# Nanobody substitutions against a Parvularculaceae PqqD family protein

Target, a PqqD family protein from Parvularculaceae: MYVVPDRVVAAPVPEGVAILNTQTNRYYTLNSVGEYIWRGLCDGQTSDVIIAGLAETYDVEASRAEADLSALLSQLENAGLIAQSNEPA

Starting nanobody, numbered sequentially like the target: QVQLVESGGGLAKPGGSLRLSCVATGTTSYLYAGGWYRQAPGKDRELVAEIATFGFAEYADSVKGRFTISRDDAKNAVYLQMSDLKSEDTAVYYCNIKLRPYDPRRPETYDYWGQGTRVTVSS

The predicted pose of the binder on its target:
Amino acid sequence: MYVVPDRVVAAPVPEGVAILNTQTNRYYTLNSVGEYIWRGLCDGQTSDVIIAGLAETYDVEASRAEADLSALLSQLENAGLIAQSNEPA
Amino acid sequence: QVQLVESGGGLAKPGGSLRLSCVATGTTSYLYAGGWYRQAPGKDRELVAEIATFGFAEYADSVKGRFTISRDDAKNAVYLQMSDLKSEDTAVYYCNIKLRPYDPRRPETYDYWGQGTRVTVSS
Repeated sequence: MYVVPDRVVAAPVPEGVAILNTQTNRYYTLNSVGEYIWRGLCDGQTSDVIIAGLAETYDVEASRAEADLSALLSQLENAGLIAQSNEPA
Repeated sequence: QVQLVESGGGLAKPGGSLRLSCVATGTTSYLYAGGWYRQAPGKDRELVAEIATFGFAEYADSVKGRFTISRDDAKNAVYLQMSDLKSEDTAVYYCNIKLRPYDPRRPETYDYWGQGTRVTVSS
């Protein structure tokens, strides 16, 4: 399960969401589909729930959505925008 | 053979705008990520902006709020809209394109670099 650290701030923009890692002062944006994913992460949704919503809402093949989401999650974690929780399943 | 077609650089005045373009041709792979790095005389090359899946884009502190990166997946292209240009933006801008084959079991990416586009901002 992923959590968004307190040092990460985000704000909506017309094309999606803008995100600032205040620890690194690095600035990021996501498009509207990325914003959907970001909101799911902020709400504590699991990857499986997010993938199901992407496939239902955006008419994408589930295997492609899973691969693209996995890549995004790695990128977000490497950027310090999300972290894995140590909470029990 | 992959070829990168770069355009859009040149001379601008402070406060002006330029739009850089980078299009990858000669491939059946898809655009995984793309972006620009720049190098000013006497300085190390630095990231300007990069864009990946779901429009995930990163900007250097020095350009945030002034530059916008975008992508056109149908053309395997990335674009950098530069606004409110400053003399400090003067540099050679190098396009980087990361392509990925349509094989989900092989998540390799291949990096390609452009020859560079000069941007000069002077009064």

All structures and binding effects here are computed predictions, not experimental findings.

## Ala57Phe + Tyr102Trp

Binder Ala57 in CDR2 pairs backbones with target Thr29, while Tyr102 in CDR3 grazes target Arg64. For this mutant, the predicted binding verdict is strongly unfavorable. No reliable pose emerges, leaving it unclear which enlarged side chain is responsible.

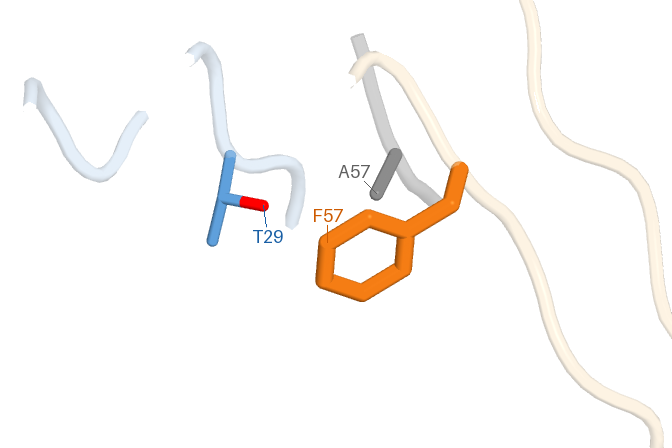
Ala57Phe near target Thr29, with the old side chain gray, the new one orange and target residues blue. These views use one predicted model apiece and draw its polar contacts as dashes; the description keeps to bonds found in a majority of the models.

## Tyr32Phe + Tyr59Ile

Tyr32 in CDR1 rests on target Ala71 and hydrogen-bonds to Gln75. Tyr59 in CDR2 meets target Tyr27 through backbone bonding and packing. Applied to the starting design, the pair favors predicted binding and becomes the running best. Phe32 keeps only the Ala71 contact, and Ile59 preserves both interactions. Isoleucine's preference for strands may help, but neither substitution is isolated.

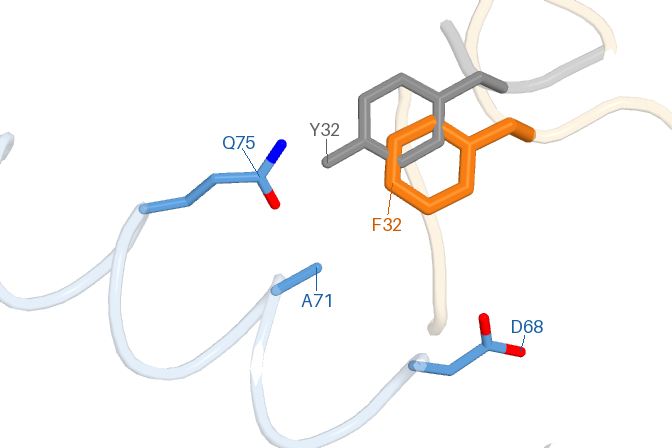
Tyr32Phe with target Asp68, Ala71 and Gln75.

## Phe32Tyr + Ala52Thr

Phe32 lies against target Ala71, and Ala52 in CDR2 brushes target Gln75. Modelling suggests essentially unchanged binding, so the running best stays. Both new residues hydrogen-bond to Gln75, and Thr52 also packs against it, but the Ala71 contact and binder Tyr30's contact with target Arg64 disappear. Gains and losses may cancel.

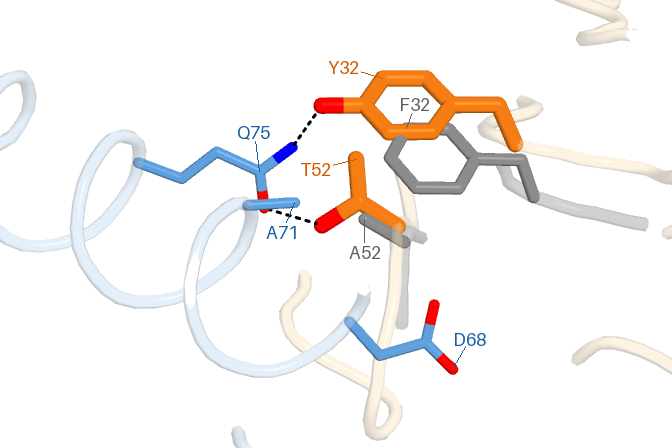
Phe32Tyr + Ala52Thr with target Asp68, Ala71 and Gln75.

## Phe54Pro + Pro104Val

Phe54 in CDR2 bonds to the backbone of target Asn31 and nestles among the helical residues Val33, Ile37, Asp68 and Leu72. Pro104 in CDR3 skims target Ser63. The predicted result is a setback, and the mutant is dropped. Pro54 retains only Asp68 and Leu72, with binder Gly55 taking over the Asn31 bond. Val104 makes no lasting contact, and Tyr30 leaves target Arg64. Proline, small and without a backbone NH, probably replaces the aromatic ring poorly.

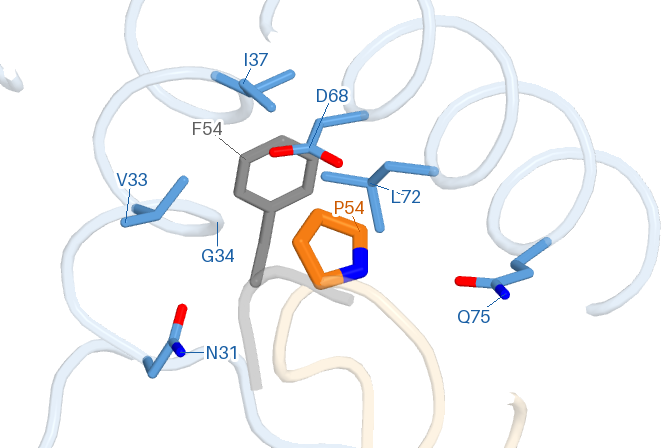
Phe54Pro with target Asn31, Val33, Ile37, Asp68 and Leu72.

## Phe54Ile + Glu58Asp

Phe54 fills that same pocket, while Glu58 in CDR2 forms a salt bridge with target Arg26 and leans on Tyr28. This binder is predicted to be far looser than the running best and is discarded. It has no dependable pose. Hydrophobicity and charge are conserved, so shape or reach may matter at either position.

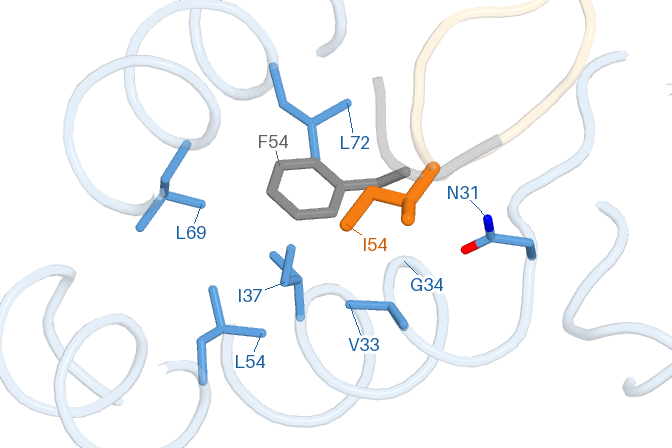
Phe54Ile, overlaid on the earlier pose, with target Asn31, Val33, Ile37 and Leu72.

## Glu58Met

Glu58's contacts, Arg26 and Tyr28, both lie on a target strand. Taken alone, this substitution draws an unfavorable binding prediction and is not kept. Methionine still packs against Tyr28 but cannot form the salt bridge, suggesting that the charge pair matters.

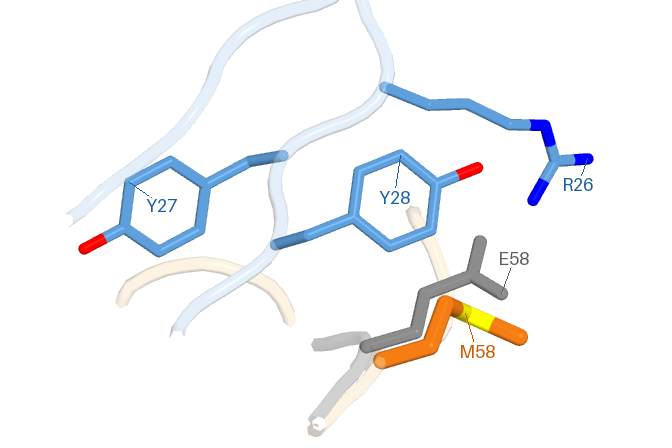
Glu58Met with target Arg26, Tyr27 and Tyr28.

## Tyr30Arg + Thr53Arg

Tyr30 in CDR1 touches target Arg64, and Thr53 in CDR2 touches target Asp68. Applied to the running best, the pair improves predicted binding and is carried forward. Both arginines form salt bridges with Asp68, and Phe32 gains packing against target Gln75. Pairing with the acid apparently outweighs placing Arg30 near the positive Arg64.

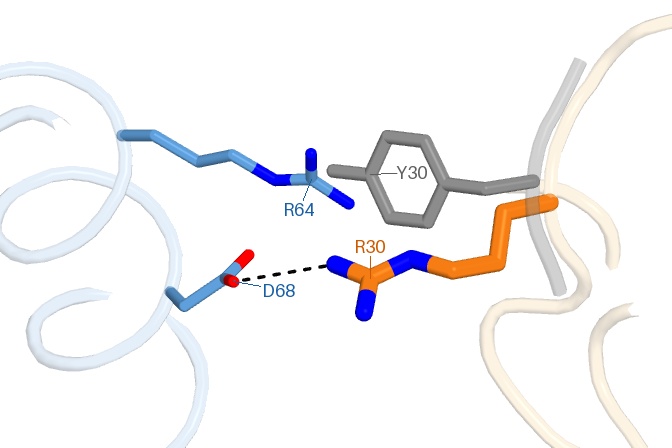
Tyr30Arg with target Arg64 and Asp68.

## Tyr102Thr

Tyr102 has no persistent target contact in the running best. The model suggests poorer binding for this mutant, which is set aside. Thr102 makes no lasting contact either, but Arg30 loses its salt bridge to target Asp68. The ring may support neighboring binder loops.

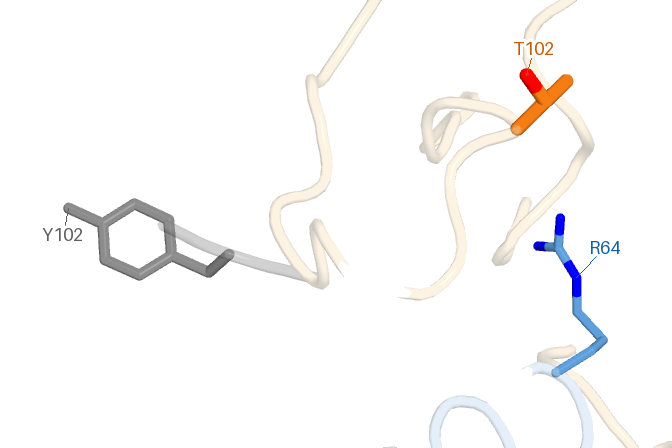
Tyr102Thr near target Arg64, with the old binder overlaid on the new pose.

## Pro107Thr

Pro107 in CDR3 does not regularly touch the target. The substitution is a predicted improvement and joins the running best. Thr107 also stays clear, yet Tyr102 gains a backbone hydrogen bond to target Arg64, and Pro104 packs against that arginine. Removing proline's constraint may let CDR3 settle onto the helix.

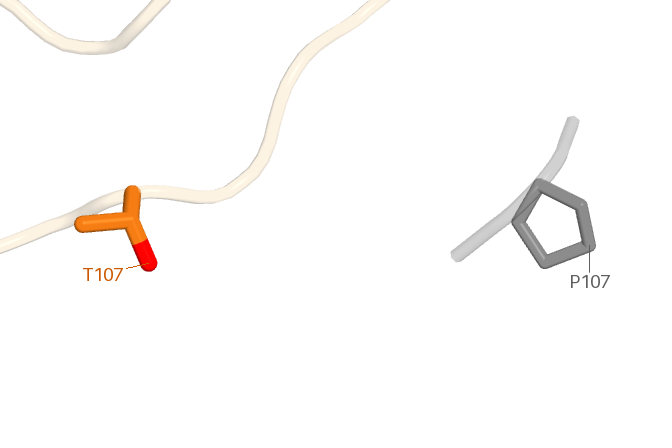
Pro107Thr, with the old binder overlaid on the new pose and no target residue close enough to draw.

## Arg30Tyr + Glu58Ala

Arg30 lies against target Arg64 and pairs with Asp68, while Glu58 pairs with target Arg26. Binding is expected to be much weaker, and the running best stands. Tyr30 keeps the Arg64 packing and hydrogen-bonds to Asp68, Ala58 retains only target Tyr28, and Pro104 gains target Ser63. Losing both salt bridges is the likely cost.

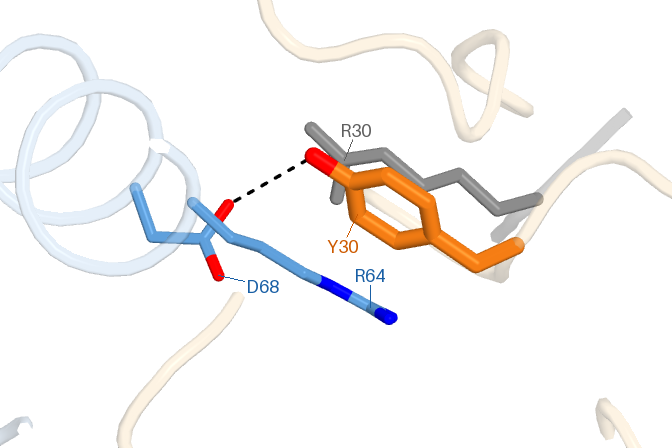
Arg30Tyr with target Arg64 and Asp68.

## Arg53Leu + Asp103Glu

Arg53 now only grazes target Asp68 and Leu72, and Asp103 in CDR3 has no stable contact. For this pair, the computed binding verdict is favorable, and both substitutions are kept. Leu53 packs against Asp68, Glu103 just reaches target Arg64, and Pro104 adds target Ser63. With Arg30 already pairing with Asp68, packing may serve position 53 better than charge, although the longer acid could also contribute.

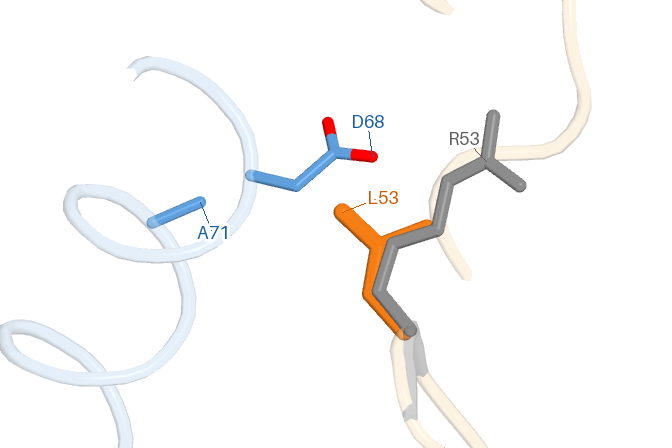
Arg53Leu with target Asp68 and Ala71.

## Tyr102Thr in the Leu53 background

Tyr102 now makes a backbone hydrogen bond to target Arg64. Applied to this running best, the substitution disfavors predicted binding and is rejected. The bond survives, and binder Arg100 pairs with target Asp68 while approaching the like-charged Arg64, but Pro104 loses target Ser63 and Arg64. Again, tyrosine seems to hold other residues in place.

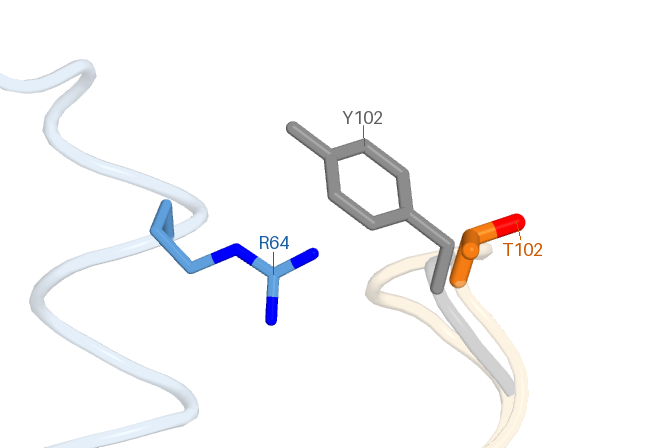
Tyr102Thr beside target Arg64.

## Phe54Thr + Gly55Ser

Phe54 sits among target Val33, Gly34, Ile37, Asp68 and Leu72, while Gly55 lightly touches target Thr29, Leu30 and Asn31. Modelling suggests far poorer binding, so neither substitution stays. Both new residues hydrogen-bond to Asn31, but the pocket packing vanishes and Arg30 loses target Arg64 and Asp68. New packing by Ala52 and Leu53 along the target helix apparently cannot compensate.

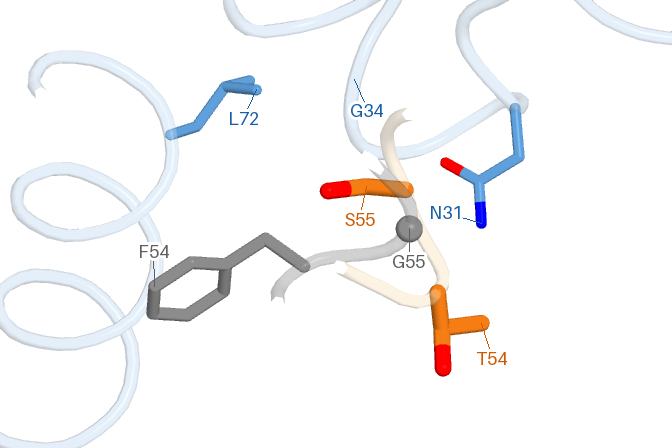
Phe54Thr + Gly55Ser with target Asn31, Gly34 and Leu72, with the old binder overlaid on the new pose.

## Pro104Gln

Pro104 rests against target Ser63 and Arg64. The prediction is a setback, leaving the running best unchanged. Gln104 merely brushes Arg64, suggesting that a compact, rigid ring suits this helix surface better than a flexible polar chain.

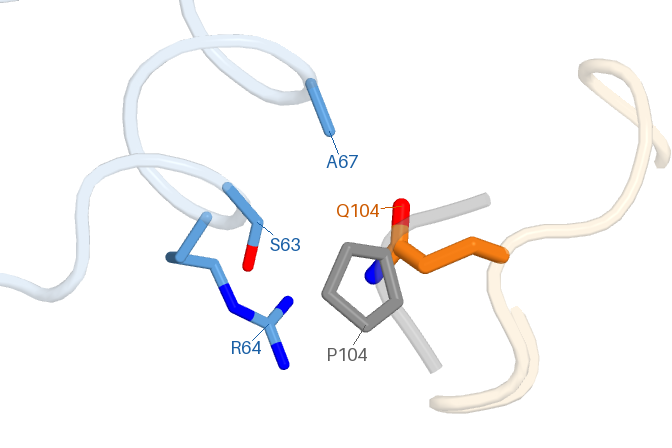
Pro104Gln with target Ser63, Arg64 and Ala67.

## Glu58Val + Pro104Asp

Glu58 engages target Arg26 and Tyr28, and Pro104 covers target Ser63 and Arg64. The modelled binder is far looser than the running best and is not retained. Val58 keeps only Tyr28, while Asp104 touches Arg64 without forming a salt bridge. The lost charge pair and lost proline probably both contribute.

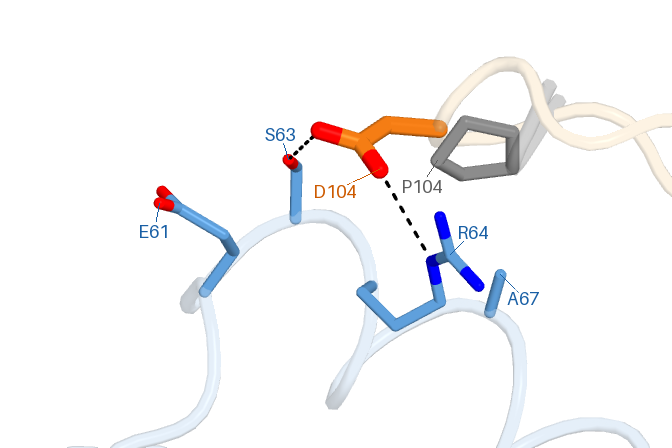
Pro104Asp with target Glu61, Ser63, Arg64 and Ala67.

## Ala57Leu + Pro104Ile

Ala57 bonds to the backbone of target Thr29, and Pro104 contacts target Ser63 and Arg64. Here the predicted binding verdict is strongly unfavorable, and the mutant is dropped. Leu57 keeps its bond and Phe32 gains target Gln75, but Ile104 holds only Ser63, and Ile59 loses its backbone bond to target Tyr27. Bulk at 57 may disturb strand pairing, though its effect is not isolated.

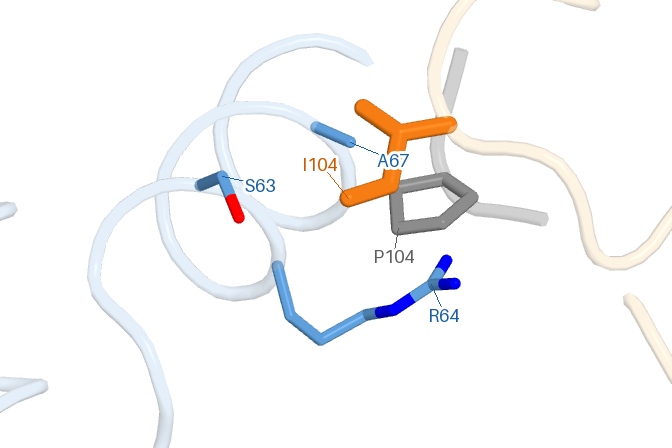
Pro104Ile with target Ser63, Arg64 and Ala67.

## What the predictions favor

The overall best carries Tyr30Arg + Tyr32Phe + Thr53Leu + Tyr59Ile + Asp103Glu + Pro107Thr. It has a confidently modelled interface and far better predicted binding than the start.

Final sequence: QVQLVESGGGLAKPGGSLRLSCVATGTTSRLFAGGWYRQAPGKDRELVAEIALFGFAEIADSVKGRFTISRDDAKNAVYLQMSDLKSEDTAVYYCNIKLRPYEPRRTETYDYWGQGTRVTVSS

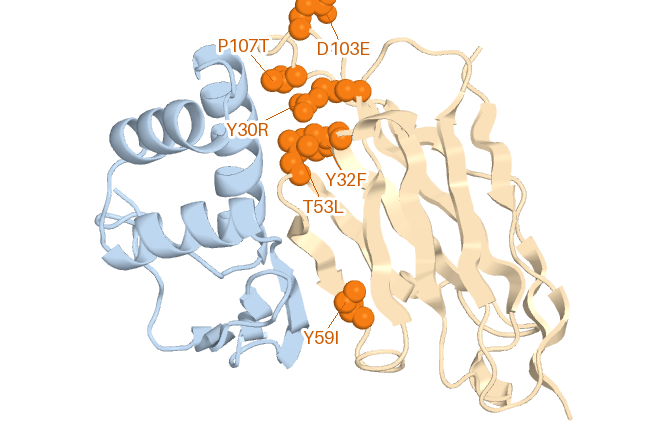
The final complex, target pale blue and binder pale orange, with side chains that differ from the start as orange spheres.

The predictions favor a CDR2 that pairs backbones with target Tyr27, Thr29 and Asn31 through Ile59, Ala57 and Phe54, with framework Lys64 also resting on Tyr27. Aromatic rings supply the hydrophobic core. Phe54 fills the pocket between helices, and Phe56, never varied, contacts target Tyr28, Leu30, Leu72, Gln75, Leu76 and Leu81.

Around that core, the models favor Glu58 opposite target Arg26, Arg30 opposite target Asp68, and nonpolar Phe32 and Leu53 along the helix. CDR3 fares best with Tyr102 and Pro104 beside target Arg64, and threonine rather than proline at 107.

Removing the charge at 58 or replacing Tyr102 or Pro104 lowers predicted binding. Nonaromatic residues at 54, bulk at 57 and a shorter acid at 58 also look best avoided, although each appears only alongside another substitution.